Nanobody mutations against a bacterial CdiI immunity protein

The binder covers a largely helical surface of a bacterial CdiI immunity protein domain-containing protein, formed by the start of the chain and a stretch near its end. The binder is a nanobody, numbered sequentially, with binding loops CDR1, CDR2 and CDR3.

Target sequence: MVLEDLIEMLESTDSNTVVKNGFNHPHSYRGFYRDLAFEPARNVRVEDMLADARSALGETFEGWKGGDYTMGRYTECWLSIEGESSGEILGRLLVTYMLGDVA

Starting nanobody: EVQLAESGGGLVEPGGSLRLSCAASGRDFKNLAMGWGRQAPGKQRELVATIFLHGSLTYVDSVKGRFTISRDNAKNTVYLQMNSLKPEDTAVYYCNALATVGGEPGTPSWGQGTQVTVSS

Backbone model:
């Protein structure tokens, strides 16, 4: 999911909503350093997730093995999960929540 | 309020193709995401594919490589190209949208559904 879509989806949600399976703490994605990753977090407010997503826009992060990578509107976003690449997991999670189709 | 109108369902043989269309209409709305869900008899509705305003795409794993979602922004219309159809794809397909109206927080909308039947 690109960062601009993530930000706009969060901006369009009630800021006081608590998301059971959300995210925090942006950093360079270890699977592809030009991409952005977030850490999984439980019971986070949309307002806090939005703040973390906005803070990454235009920000420069150091990659795992060095180098500087600046995040933009079309930077792909991932959910950092143990031993896995999880970019589609983040997109599906957000769509499921926003459409009210949660388990 | 956003209204959704689906079309393009029908009966097709296994291995065949269909193209679903969904037009969104309404006043003072912004579509952040549009897509498709489906519901087979006796099963829960599942999300199939979604396209976001800035180009992000999602698919359910069972349709990857066979289905393609696309959008015509000028027409506020989303398409689902379904290739290599299987009997397991038989369901009512519902267009969905997540839209903001008048700058209020986004709300989901669902269409009336279009039947897709894959049978020999």
């Amino acid at each position: 999911m690109v960062l601009e879509d993530l930000i706009e989806m969060l901006e369009s949600t009630d800021s006081n909503t608590v998301v059971k399976n959300g995210f925090n703490h942006p950093h360079s994605y270890r699977g592809f350093y030009r991409d952005l990753a977030f850490e999984p977090a439980r019971n986070v407010r949309v307002e806090d997730m939005l703040a973390d997503a906005r803070s990454a826009l235009g920000e420069t992060f150091e990659g795992w093995k060095g180098g500087d990578y600046t995040m933009g509107r079309y930077t792909e976003c991932w959910l950092s999960i143990e031993g896995e690449s999880s970019g589609e997991i983040l997109g599906r999670l957000l769509v499921t929540y926003m459409l009210g189709d949660v388990a | 309020e956003v209204q959704l109108a689906e079309s393009g369902g029908g009966l097709v043989e296994p291995g065949g193709s269909l193209r679903l269309s969904c037009a969104a209409s309404g006043r003072d709305f912004k579509n952040l995401a549009m897509g498709w869900g489906r519901q087979a008899p006796g099963k829960q509705r599942e999300l199939v594919a979604t396209i976001f305003l800035h180009g992000s795409l999602t698919y359910v794993d069972s349709v990857k490589g066979r289905f393609t979602i696309s959008r015509d922004n000028a027409k506020n219309t989303v398409y689902l190209q379904m290739n290599s159809l299987k009997p397991e794809d038989t369901a009512v397909y519902y267009c969905n949208a997540l839209a903001t109206v008048g700058g209020e927080p986004g709300t989901p909308s669902w269409g009336q559904g279009t039947q897709v039947t894959v049978s020999s």

Nothing here is measured in a lab: the structures and the effect of every mutation are computed. Each variant mutates the working design, the best nanobody so far, and is compared with it.

Should F52T be avoided? The binder's F52, in CDR2, rests against the target's M1, D5 and M9. Yes, predicted binding drops sharply. No reliable pose emerges, probably because small, polar threonine cannot replace a broad ring against the methionines.

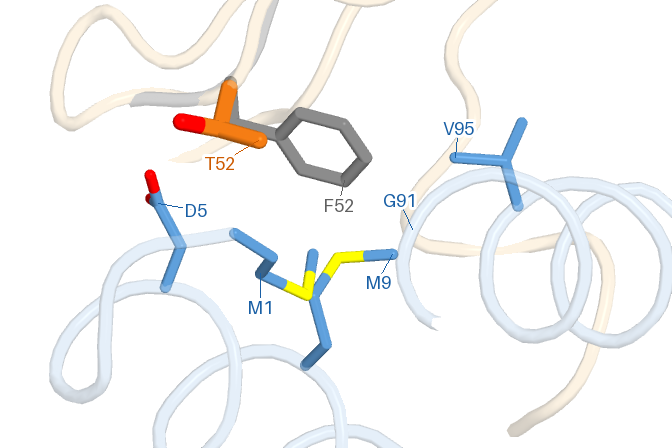
F52T near the target's M1, D5 and M9, with the old side chain gray, the new one orange and target residues blue. Dashes in these pictures mark polar contacts in a single prediction; a bond that most other predictions lack is treated as absent in the text.

What does L32M/S56G do to predicted affinity? In CDR1, L32 grazes the target's E8, M9 and S12, while S56 in CDR2 touches M1 and hydrogen-bonds to D5 and the V2 backbone. It lowers it. The binder sits differently, with M32 lacking steady contact and G56 just brushing the target's Y97. Losing the serine hydroxyl may matter, though the two mutations cannot be separated.

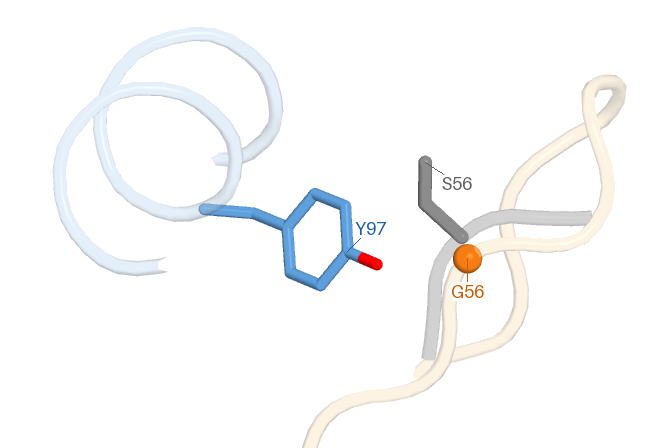
S56G with the target's Y97.

True or false: F52V/H54Y would boost predicted affinity. Alongside F52, the CDR2 residue H54 lies against the target's E4, D5 and E8, hydrogen-bonding to the last two. False; it falls steeply, and the complex has no dependable pose. Valine removes the ring at 52 and tyrosine alters the hydrogen-bonding geometry at 54, so either could be responsible.

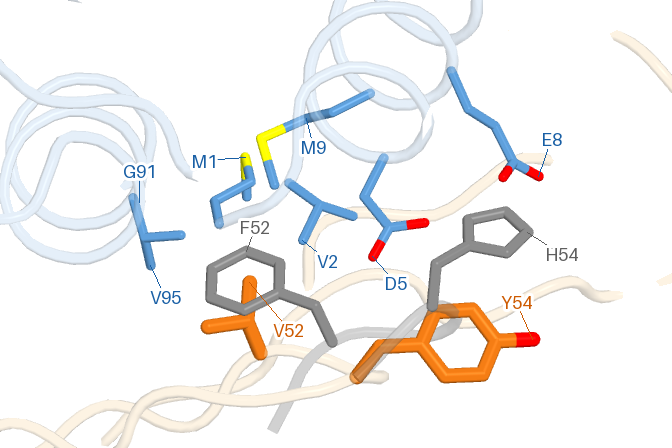
F52V/H54Y near the target's M1, D5, E8 and M9.

Is the L53H/P108W variant predicted to bind less well than the working design? The backbone of L53, in CDR2, hydrogen-bonds to the target's D5, and P108 in CDR3 skims M98 and L99. Yes, far less well. No convincing pose is found. Tryptophan may be too bulky here, but the histidine could also be at fault.

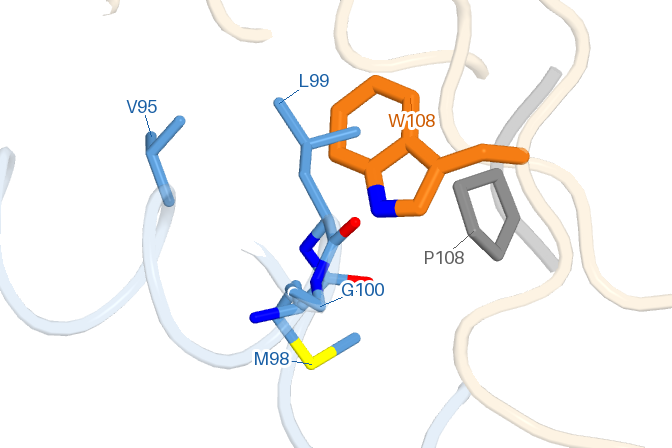
P108W beside the target's M98 and L99.

Should G106D be avoided? G106, in CDR3, forms a backbone-to-backbone hydrogen bond with the target's S12. Yes, computed binding falls greatly, leaving no trustworthy pose. Such a close approach may depend on glycine's flexibility and lack of a side chain, and aspartate also brings negative charge to an acidic target.

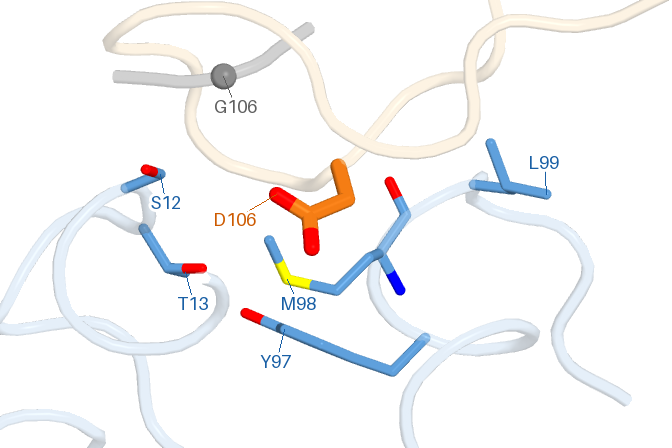
G106D near the target's S12 and T13.

What does A33F do to predicted affinity? A33, in CDR1, has no consistent contact with the target. It raises it, and this variant becomes the working design. The new ring lies against the target's M9 and M98, although the binder's L98 loses its packing on M9. Phenylalanine probably fills a hydrophobic space that alanine cannot reach across.

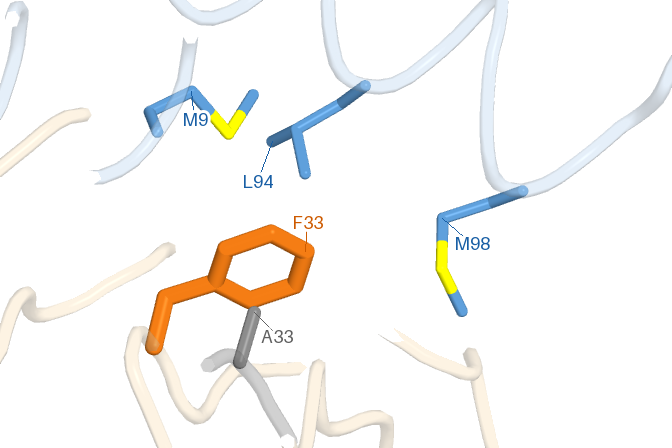
A33F with the target's M9, L94 and M98.

True or false: F52L/L53M would boost predicted affinity. F52 still rests on the target's M1, D5 and M9, while L53 only grazes D5 and E8. False; it goes down sharply, and no credible pose remains. Leucine is hydrophobic too, so the ring's shape may be what counts at 52, though the methionine could contribute to the loss.

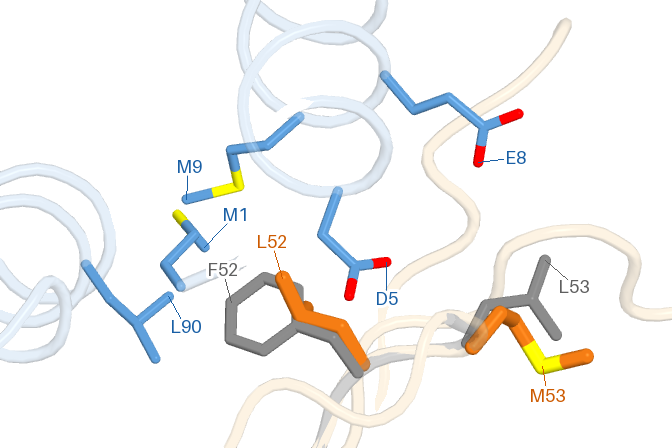
F52L/L53M near the target's M1, D5, E8 and M9.

Is the L32I/L98W variant predicted to bind less well than the working design? L32 now leans on the target's E8, and L98 in CDR3 hardly reaches M9. No, it binds better in the model, and both mutations are kept. I32 spans the target's E8, M9 and S12, while W98 hydrogen-bonds to S12 and lies against T13 and M98. The binder's T100 also meets S12. Tryptophan's broad ring and donor NH seem suited to this partly polar patch, but neither mutation can be credited alone.

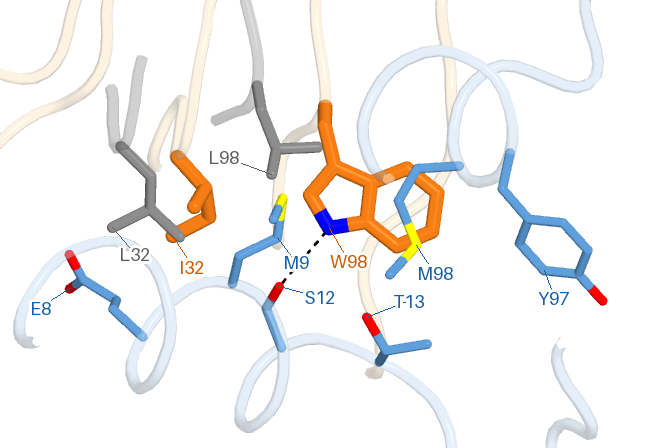
L32I/L98W among the target's E8, M9, S12, T13 and M98.

Should I32F/F33I be avoided? I32 covers the target's E8, M9 and S12, and F33 now contacts M9, V95, M98 and L99. Yes, predicted binding drops heavily. F32 finds no steady partner, I33 only brushes M9, and the salt bridge from the binder's K30 to the target's E8 disappears. The pair of side chains is the same, merely swapped, which suggests that placement matters more than overall hydrophobicity.

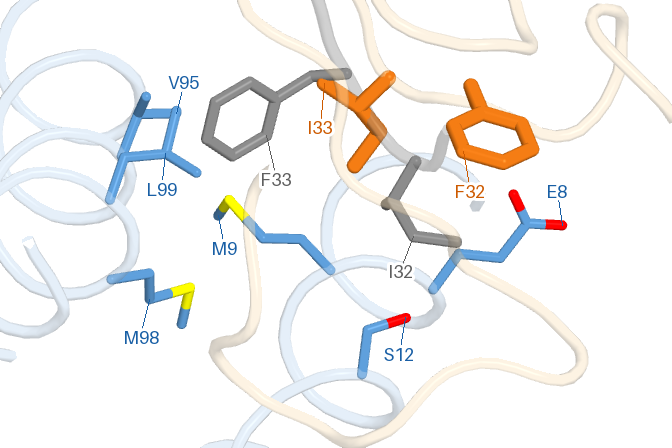
I32F/F33I near the target's E8, M9, V95 and M98.

What does P105N do to predicted affinity? P105, in CDR3, sits against the target's D14. Nothing meaningful; it holds steady, and the working design keeps proline. Asparagine makes the same contact, so this position seems not to need proline's rigidity. A new salt bridge from the binder's K64 to the target's E88 brings no evident net benefit.

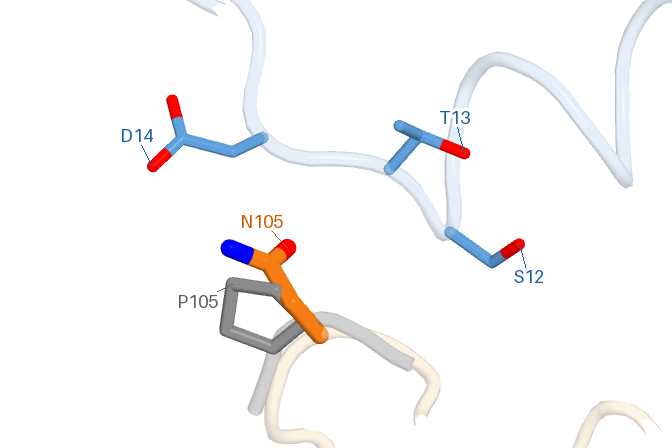
P105N beside the target's D14.

True or false: P108A would boost predicted affinity. P108 now rests on the target's L99. False; it stays about level, and the mutation is not kept. Alanine also touches L99, so a small nonpolar side chain appears sufficient.

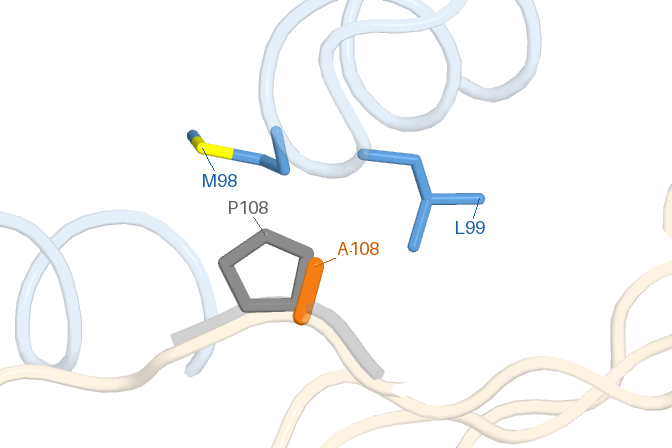
P108A with the target's M98 and L99.

Is the H54W variant predicted to bind less well than the working design? H54 contacts the target's E4, bonds to D5 through its backbone and bonds to E8 through its side chain. Yes, much less well. W54 lies against D5 and M9 without those hydrogen bonds, and the binder's S56 loses contact with the target's M1. Compact, polar histidine probably fits this acidic cluster better than larger aromatics do.

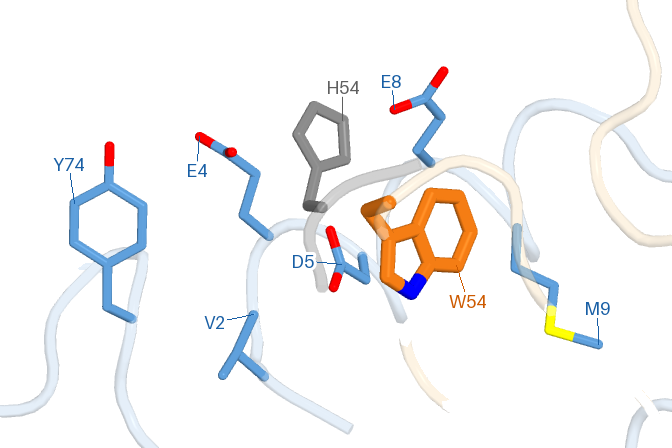
H54W near the target's E4, D5, E8 and M9.

Should L53R/T58L be avoided? L53 makes a backbone hydrogen bond to the target's D5, and T58, also in CDR2, touches R92. No, it boosts predicted binding, and both mutations join the working design. R53 retains the backbone bond and adds a salt bridge to the target's E8, while L58 settles against G91. In the binder's framework, L47 gains packing on the target's L99 and W110 bonds to that residue's backbone. Charge pairing and closer packing could both contribute.

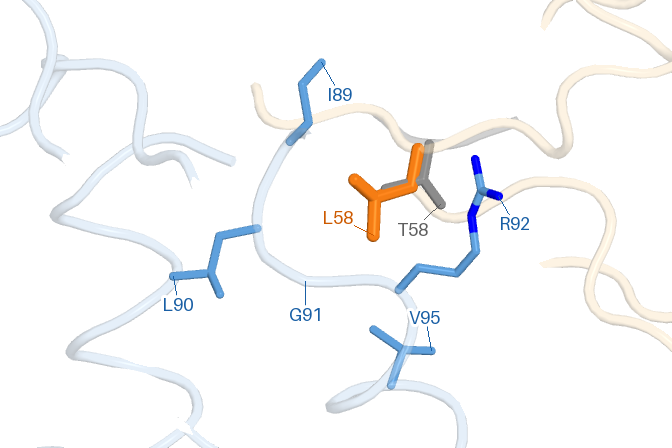
T58L beside the target's G91, R92 and V95.

What does I32E/Y59S do to predicted affinity? I32 lies across the target's E8, M9 and S12, and Y59 in CDR2 grazes R92. It lowers it. E32 still touches S12 but places a negative charge near the target's E8. That repulsion plausibly outweighs a new backbone hydrogen bond from S59 to R92, although losing the tyrosine might also cost something.

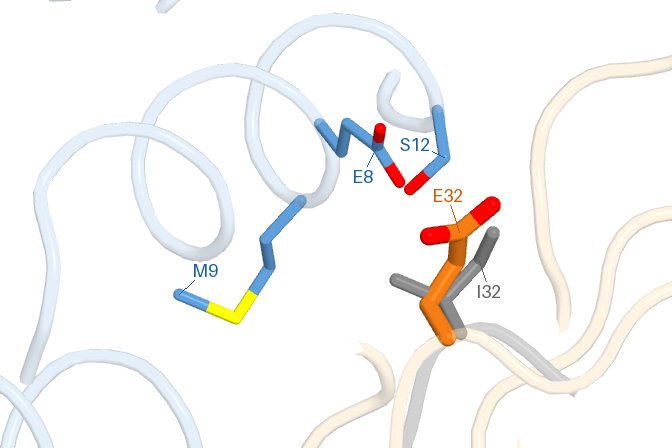
I32E with the target's E8, M9 and S12.

True or false: F52E/L58G would boost predicted affinity. F52 covers the target's M1, D5, M9 and V95, and L58 sits on G91. False; it plunges. The pose shifts, with E52 bonding to the target's M1 backbone but approaching the like-charged E76, and G58 scarcely reaching R92. The binder's F33 also loses M9 and L99. Removing two hydrophobic side chains and adding an acid probably unsettles the central packing.

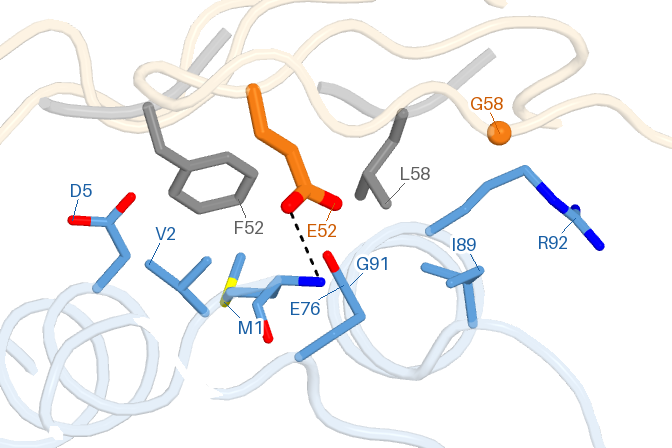
F52E/L58G near the target's M1, E76, G91 and R92.

Is the I32H/Y59D variant predicted to bind less well than the working design? Again I32 spans the target's E8, M9 and S12, while Y59 lightly touches R92. Yes, far less well. Neither new residue holds a steady contact, and the binder shifts, pulling its F33 off the target's V95 and L99 and its R45 away from D101. Like phenylalanine, histidine may fit poorly at 32, but the aspartate's share is unknown.

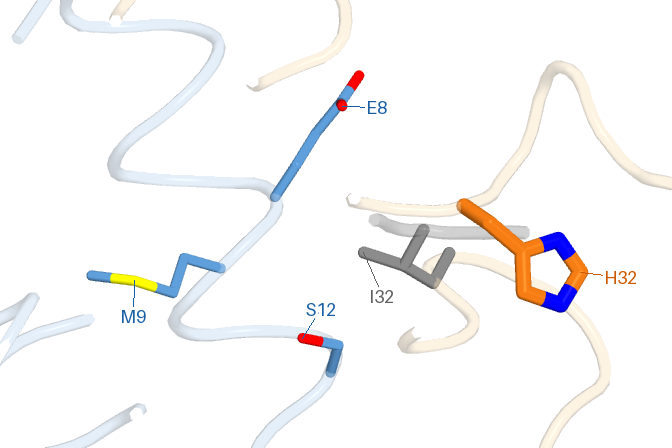
I32H near the target's E8, M9 and S12.

The best design overall carries L32I/A33F/L53R/T58L/L98W. It has a confidently modelled interface and is predicted to bind far better than the starting nanobody.

Final nanobody: EVQLAESGGGLVEPGGSLRLSCAASGRDFKNIFMGWGRQAPGKQRELVATIFRHGSLLYVDSVKGRFTISRDNAKNTVYLQMNSLKPEDTAVYYCNAWATVGGEPGTPSWGQGTQVTVSS

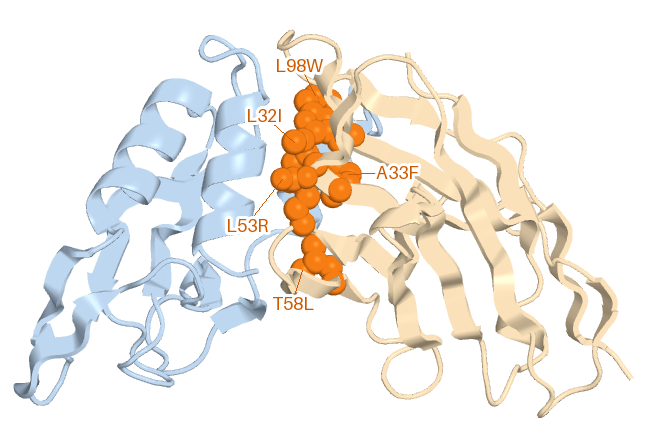
The final complex, with the target pale blue, the binder pale orange and the side chains that differ from the start as orange spheres.

The predictions favor aromatic rings over the target's hydrophobic center: the binder's F52 against M1, M9 and V95, and its F33 against M9, V95, M98 and L99. Both positions have support from single mutations. The combinations that fare best also supply branched hydrophobic residues at binder positions 32 and 58, and tryptophan at 98 to meet the target's S12 and M98.

Along the target's acidic E4, D5 and E8, the predictions favor hydrogen-bond donors and positive charge, provided by the binder's R53, H54 and S56. They also favor keeping glycine at binder position 106, whose backbone meets the target's S12, while 105 tolerates asparagine and 108 tolerates alanine. The changes they disfavor are losing the ring at 52, enlarging the ring at 54, placing aspartate at 106 and, on the weaker evidence of paired mutations, putting a ring or an acid at 32.